Client: What is the target?

Consultant: It is a DUF1636 family protein from Roseibium, or possibly a single domain of it.

Client: The target's sequence is: MPVYLHLCSTCDAGRSQEDLMLMQRTFAQARLPRPVTVLTQPCMNVCSEPVTLSLQGQGLATCIFSGVQVEKDIDDLVATVRCWVEAPAGWIDNALACGRLRFCLKARVPALPEAR

My starting design, a 68-residue minibinder, is: GFEQFPKHVQELMLASFARMREYAKQGDEKAVNNTIMDFSMQISDKDKRKYLDLIPELFEEVLAELAN

The predicted pose of the binder on its target:
Amino acid sequence: MPVYLHLCSTCDAGRSQEDLMLMQRTFAQARLPRPVTVLTQPCMNVCSEPVTLSLQGQGLATCIFSGVQVEKDIDDLVATVRCWVEAPAGWIDNALACGRLRFCLKARVPALPEAR
Amino acid sequence: GFEQFPKHVQELMLASFARMREYAKQGDEKAVNNTIMDFSMQISDKDKRKYLDLIPELFEEVLAELAN
């Protein structure tokens, strides 16, 4: 089952295309336990602090991060997504590996209970 | 420094540091780091936008203190 990484594409002065391409290349090569699809979203209306992105996957908590500096933070982002897909129900409970992303978390919503 | 932050940000940081120290005494490293994420969700967007580049250094000083 793939998971989704949604990058906000609103008004970031031409940087969003470069960020998208970097994320797509990086996650294609990251060898994570689940396939990662990186998409853009026109506006999530979540915070004015660019860059905003969200993690969404079936059976996983939904997380929203803001203030991410995609190029600078790319390694921490990969580590965060790894922690997320490996955590029970996507609830990151050991944030040490997340690096700077620990300071970027804006919200998280628990996963829906899974059917047996 | 720490004194450059508004008082409400200082109070939130101090509360977070106290919780990190308590969890470290209990040997709960996961809770220490989760306290950082809790702080991130509690700080307002306005304060985060203005101070986010400065705040991690102070938390890292506390983390380094706890590692010793």

Where does it sit?

Consultant: Its second and third helices lie against the target's stretch from Asp93 to Ala107, with a neighbouring loop bearing Glu49 at one side. Every structure I describe, and every gain, loss or tie, is a computational estimate rather than a measurement. Each variant is compared with the template, meaning the best design so far.

Client: Binder Lys48, in the third helix, rests against target Glu49. Is the p.Lys48Met variant better, worse or a tie?

Consultant: Worse, by prediction. The variant has no reliable placement on the target. Methionine keeps much of lysine's length but loses its charge and hydrogen-bonding tip, which probably matter beside an acidic residue.

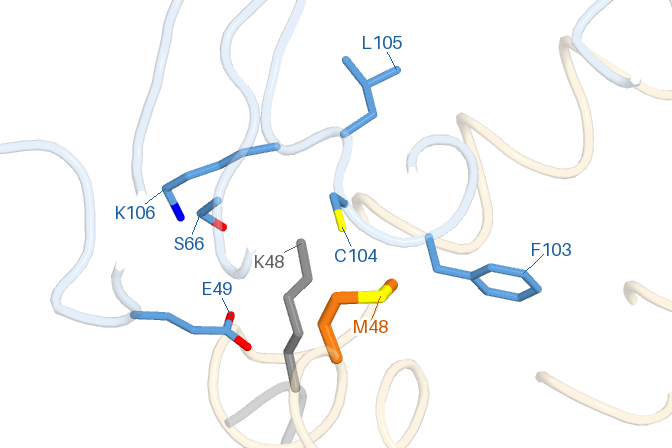
Binder p.Lys48Met is overlaid on the earlier pose near target Glu49, Ser66 and Phe103, with the old side chain gray, the new one orange and target residues blue. Throughout, dashed lines are the polar contacts of just the one model drawn; a bond that most other predictions lack is treated as absent in the text.

Client: Further along that helix, binder Glu60 forms a salt bridge with target Arg102. Does p.Glu60Asp reduce binding?

Consultant: Yes, it is predicted to, and the binding mode becomes uncertain. Aspartate has the same charge but is one carbon shorter, so it may struggle to reach the arginine.

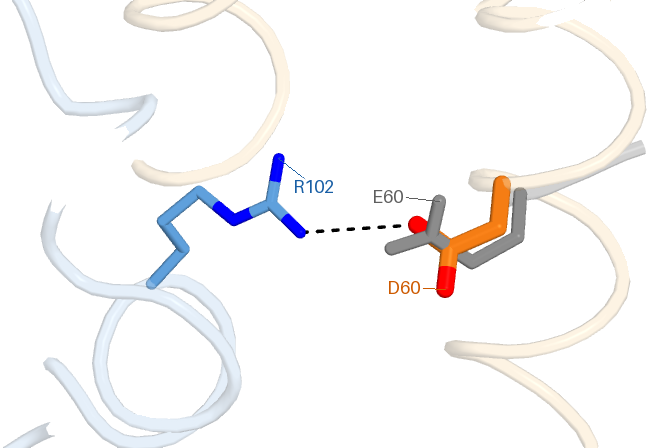
Binder p.Glu60Asp is shown with target Arg102.

Client: Binder Arg49, also in the third helix, only brushes target Ser48 and Glu49. Would p.Arg49His hurt the binder's grip?

Consultant: No, predicted binding holds about steady. The histidine settles against target Glu49, but that brings no clear gain, perhaps because this position is at the rim of the interface. The template keeps its arginine.

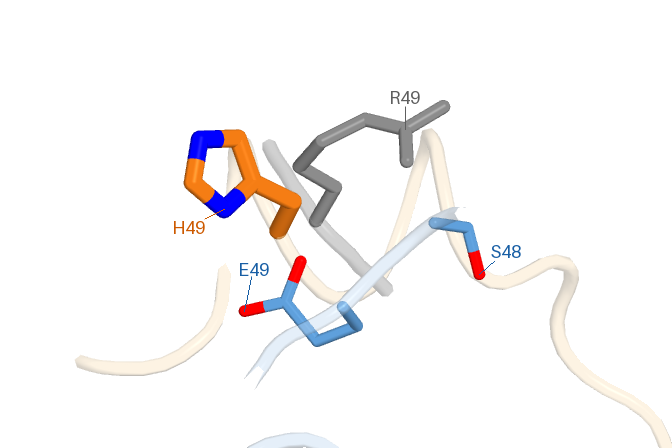
Binder p.Arg49His is shown with target Ser48 and Glu49.

Client: In the second helix, binder Asn34 touches target Asp93 and hydrogen-bonds to its backbone. How would you tag p.Asn34Gly?

Consultant: Worse, as modelled. Glycine keeps no lasting contact with the target. Removing the side chain takes away both the hydrogen bond and the packing, and glycine's flexibility may also loosen the helix.

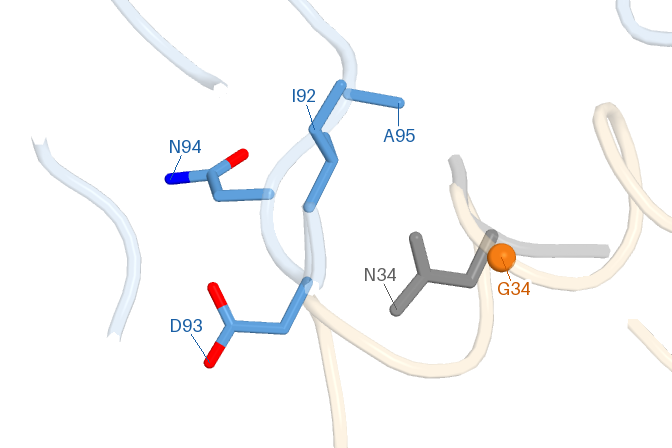
Binder p.Asn34Gly is shown with the target loop from Ile92 to Ala95.

Client: One turn on, binder Met37 nestles against target Ala95, Arg102 and Leu105. Does p.Met37Arg weaken binding?

Consultant: Yes, the predicted loss is large, and no dependable pose emerges. The likely trouble is a positive charge pushed into a mostly nonpolar spot, right beside the target's own positive Arg102.

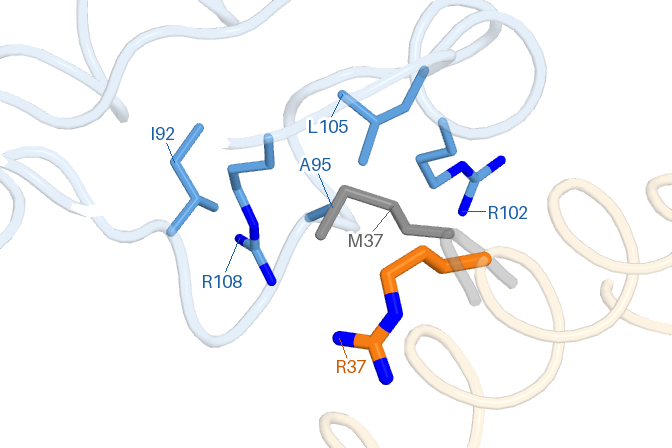
Binder p.Met37Arg is shown with target Ala95, Arg102, Leu105 and Arg108.

Client: Binder Leu52, in the third helix, leans on target Phe103. Would p.Leu52Phe loosen the hold?

Consultant: No, it is expected to stay much the same. The new ring just grazes target Gly67, Arg100, Phe103 and Cys104. Binder Asp53 loses its salt bridge to target Arg100, and binder Lys30 its contact with target Asn94. The extra bulk seems to find no snug fit, and the mutation is not kept.

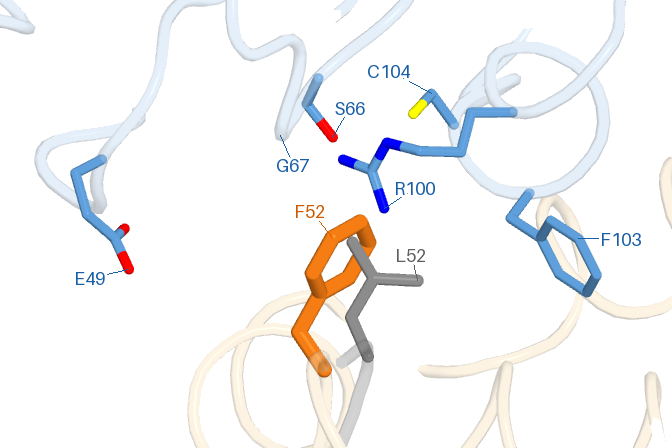
Binder p.Leu52Phe is shown with target Gly67, Arg100, Phe103 and Cys104.

Client: Binder Met41, in the second helix, lies along target Leu105, Lys106 and Ala107. Better, worse or a tie for p.Met41Tyr?

Consultant: Far worse in the predictions, with no trustworthy docking position. Methionine is slender and can bend to follow this stretch of the target, whereas tyrosine's broad, rigid ring probably cannot fit.

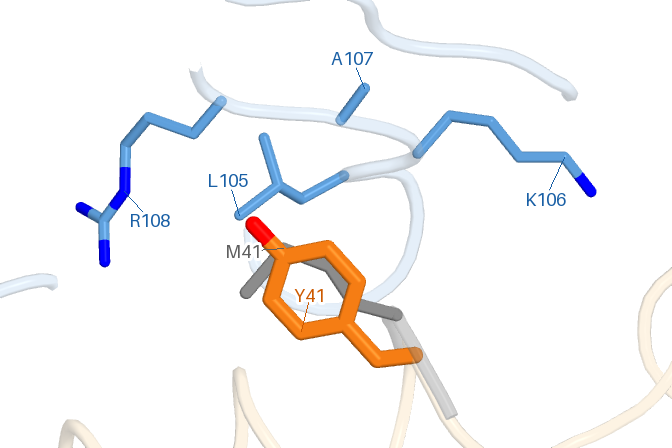
Binder p.Met41Tyr is shown with target Leu105, Lys106, Ala107 and Arg108.

Client: In the same helix, binder Asn33 contacts target Ala95 and Leu96 and hydrogen-bonds to Arg102. Does p.Asn33Trp reduce binding?

Consultant: Yes, computed binding drops sharply, and the variant cannot be placed with confidence. Tryptophan might seem suited to those nonpolar neighbours, but it is probably too large, and it lacks the amide oxygen that can accept a hydrogen bond from arginine.

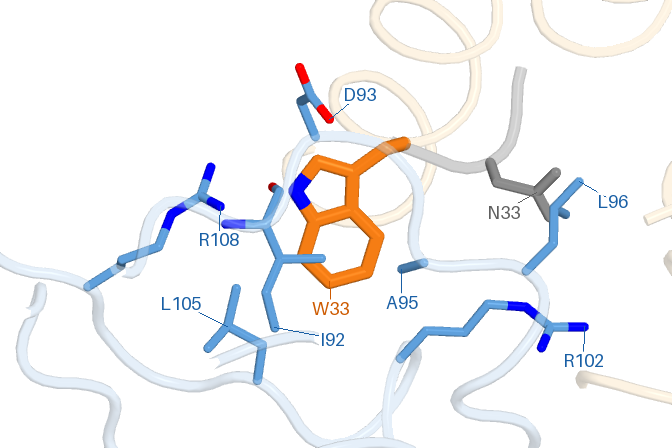
Binder p.Asn33Trp is shown with target Ala95, Leu96 and Arg102.

Client: Back to binder Leu52, which rests on target Phe103. Would p.Leu52Lys hurt the grip?

Consultant: No, the predicted grip is about unchanged. Lysine makes only glancing contact with target Gln69 and Arg100, and the bridge from binder Asp53 to target Arg100 again disappears. The position may be exposed enough to take a charge. Leucine stays in the template.

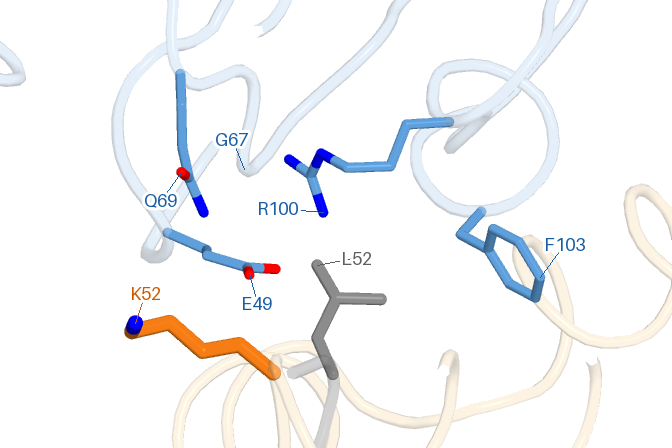
Binder p.Leu52Lys is shown with target Gln69, Arg100 and Phe103.

Client: What about the opposite charge in place of that leucine's contact with target Phe103? Give p.Leu52Asp a tag.

Consultant: A predicted tie, so it is not carried forward. The aspartate sits near target Glu49, a like charge. Binder Asp45 gains a hydrogen bond to target Ser48, binder Lys48 gains one to the target's Phe103 backbone, and binder Arg49 meets target Glu49. Meanwhile, binder Lys30 leaves target Asn94, binder Asn34 loses its backbone hydrogen bond, and binder Asp53 its salt bridge. These shifts may roughly cancel.

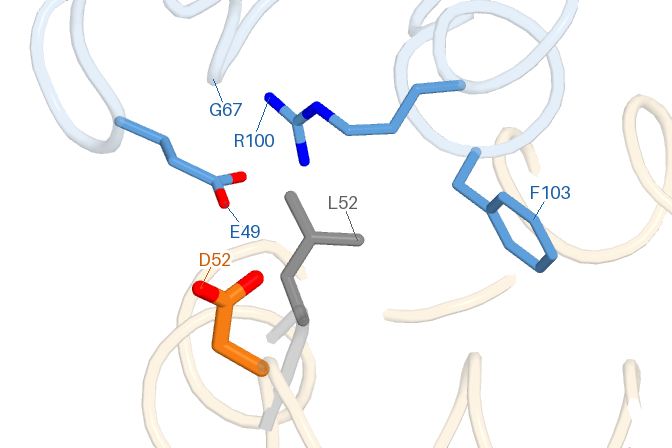
Binder p.Leu52Asp is shown with target Glu49, Arg100 and Phe103.

Client: Binder Pro56, within the third helix, also presses on target Phe103. Does p.Pro56Val reduce binding?

Consultant: No, it greatly increases predicted binding, and this variant becomes the template. Valine still presses on Phe103. Binder Lys48 gains a hydrogen bond to target Ser66 and binder Arg49 settles on target Glu49, while binder Leu52 slips off Phe103. Proline lacks the backbone hydrogen a helix needs, so valine plausibly lets the helix sit better while preserving a nonpolar contact.

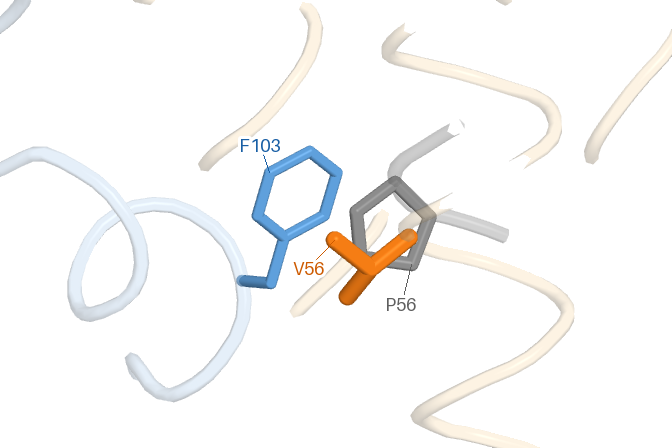
Binder p.Pro56Val is shown with target Phe103.

Client: In this template, binder Asp45, early in the third helix, hydrogen-bonds to target Ser48 and forms a salt bridge with Lys106. Would p.Asp45Ser weaken the hold?

Consultant: No, computed binding stays about level. Serine hydrogen-bonds to target Glu49 and Lys106, which may make up for the lost charge pair. With no clear advantage, the template retains aspartate.

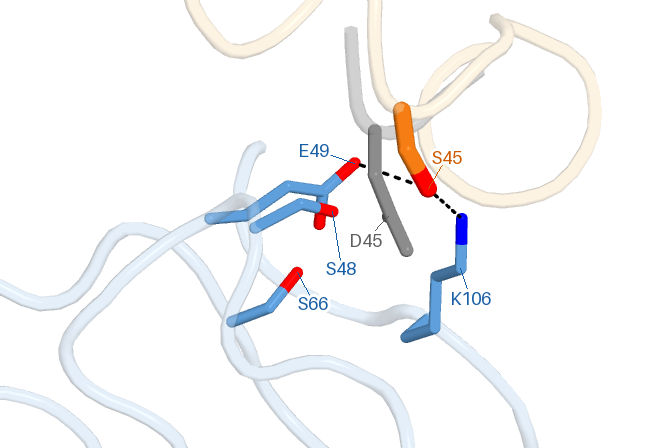
Binder p.Asp45Ser is shown with target Ser48, Glu49 and Lys106.

Client: Binder Ser40, in the second helix, touches target Phe103 and hydrogen-bonds to the backbone of Phe103 and Leu105. Which tag does p.Ser40Thr get?

Consultant: Worse, by a wide predicted margin. Threonine still touches Phe103, but the backbone hydrogen bonds are gone, and a new one from binder Glu29 to target Asn94 does not compensate. The added methyl group probably keeps the hydroxyl from lining up in this tight space.

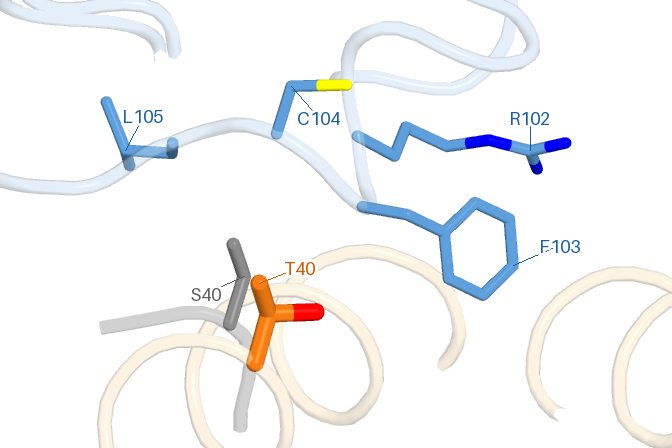
Binder p.Ser40Thr is shown with target Arg102, Phe103, Cys104 and Leu105.

Client: Binder Phe59, in the third helix, sits against target Phe103. Does p.Phe59Leu cost any binding?

Consultant: Yes, a great deal, according to the predictions. Leucine still reaches Phe103, though binder Asn33 no longer packs against target Arg102. Those contacts hardly explain so large a drop. The aromatic ring may cover Phe103 more fully, or help brace the binder's own helices.

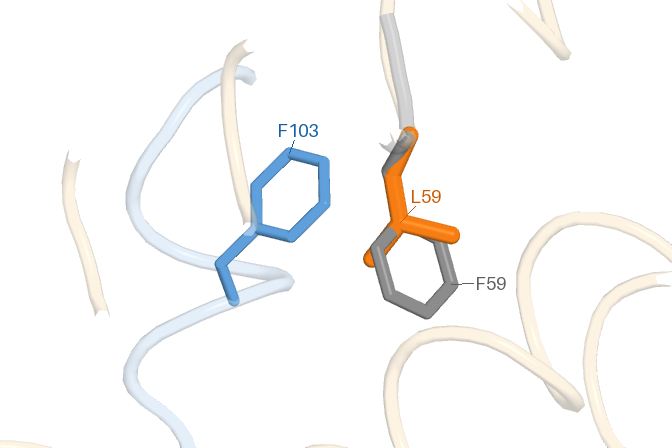
Binder p.Phe59Leu is shown with target Phe103.

Client: Returning to binder Met41, along target Leu105, Lys106 and Ala107, would p.Met41Leu hurt the grip?

Consultant: Yes, it is expected to weaken it, though leucine touches the same residues, so the contacts do not reveal why. Taken with the tyrosine variant, this suggests that methionine's unbranched, flexible shape matters beyond being nonpolar.

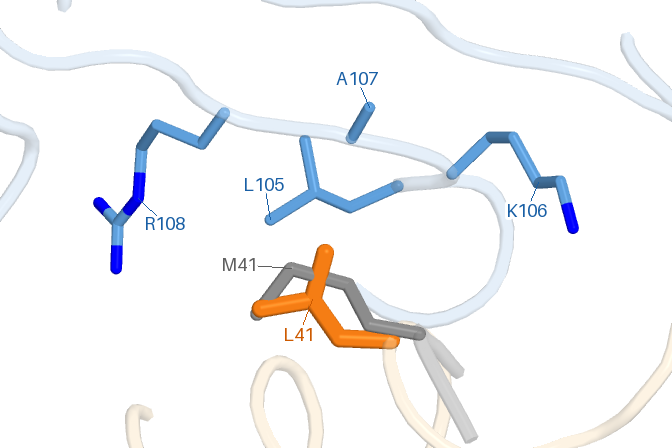
Binder p.Met41Leu is shown with target Leu105, Lys106 and Ala107.

Client: Binder Lys48 now touches target Glu49 and Cys104, and hydrogen-bonds to Ser66 and the Cys104 backbone. Is p.Lys48His better, worse or a tie?

Consultant: Better, as predicted, and it joins the template. Histidine gives up the Ser66 and Cys104 contacts, but rests on target Glu49 and hydrogen-bonds to both it and the Phe103 backbone. Binder Leu52 now packs against target Gly67 and Phe103, and binder Asn34 against target Asp93. The polar ring seems to link two parts of the site through hydrogen bonds that methionine could not supply.

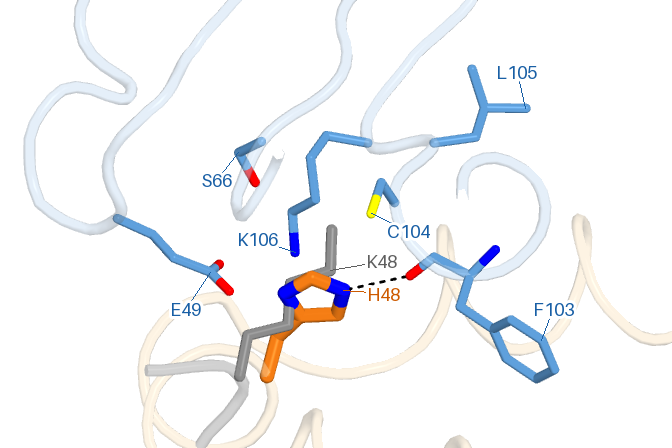
Binder p.Lys48His is shown with target Glu49, Ser66, Phe103 and Cys104.

Client: Which design is best overall?

Consultant: The one carrying p.Lys48His/p.Pro56Val. It is predicted to bind far better than the starting design, and its interface is modelled with confidence.

Its sequence is: GFEQFPKHVQELMLASFARMREYAKQGDEKAVNNTIMDFSMQISDKDHRKYLDLIVELFEEVLAELAN

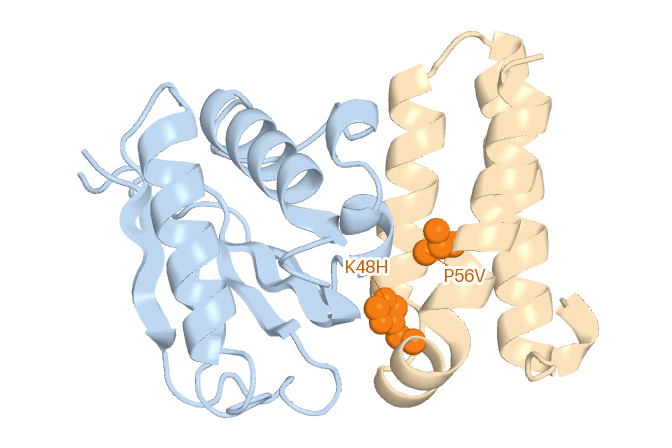
The final complex shows the target in pale blue and the binder in pale orange, with the side chains changed by p.Lys48His/p.Pro56Val as orange spheres.

Client: So what does this target want from a binder?

Consultant: The predictions favor a close nonpolar fit around target Phe103, supplied by binder Ile36, which was never varied, Val56 and an aromatic Phe59. Beside it, they favor flexible methionines at binder positions 37 and 41, covering target Ala95 and Leu105 through Ala107.

They also favor precisely sized polar groups. Binder Ser40 and Asn34 bond to the target's backbone, binder Asn33 and the long acidic Glu60 engage target Arg102, and binder His48 links target Glu49 with Phe103. Binder positions 45, 49 and 52 appear more forgiving, although no replacement there brings a clear gain.

On the binder, the predictions argue against proline at 56, bulky rings at 33 or 41, a positive charge at 37, glycine at 34 and a nonpolar residue at 48. Even mild-looking swaps are disfavored where the fit seems close: threonine at 40, leucine at 41 or 59, and aspartate at 60.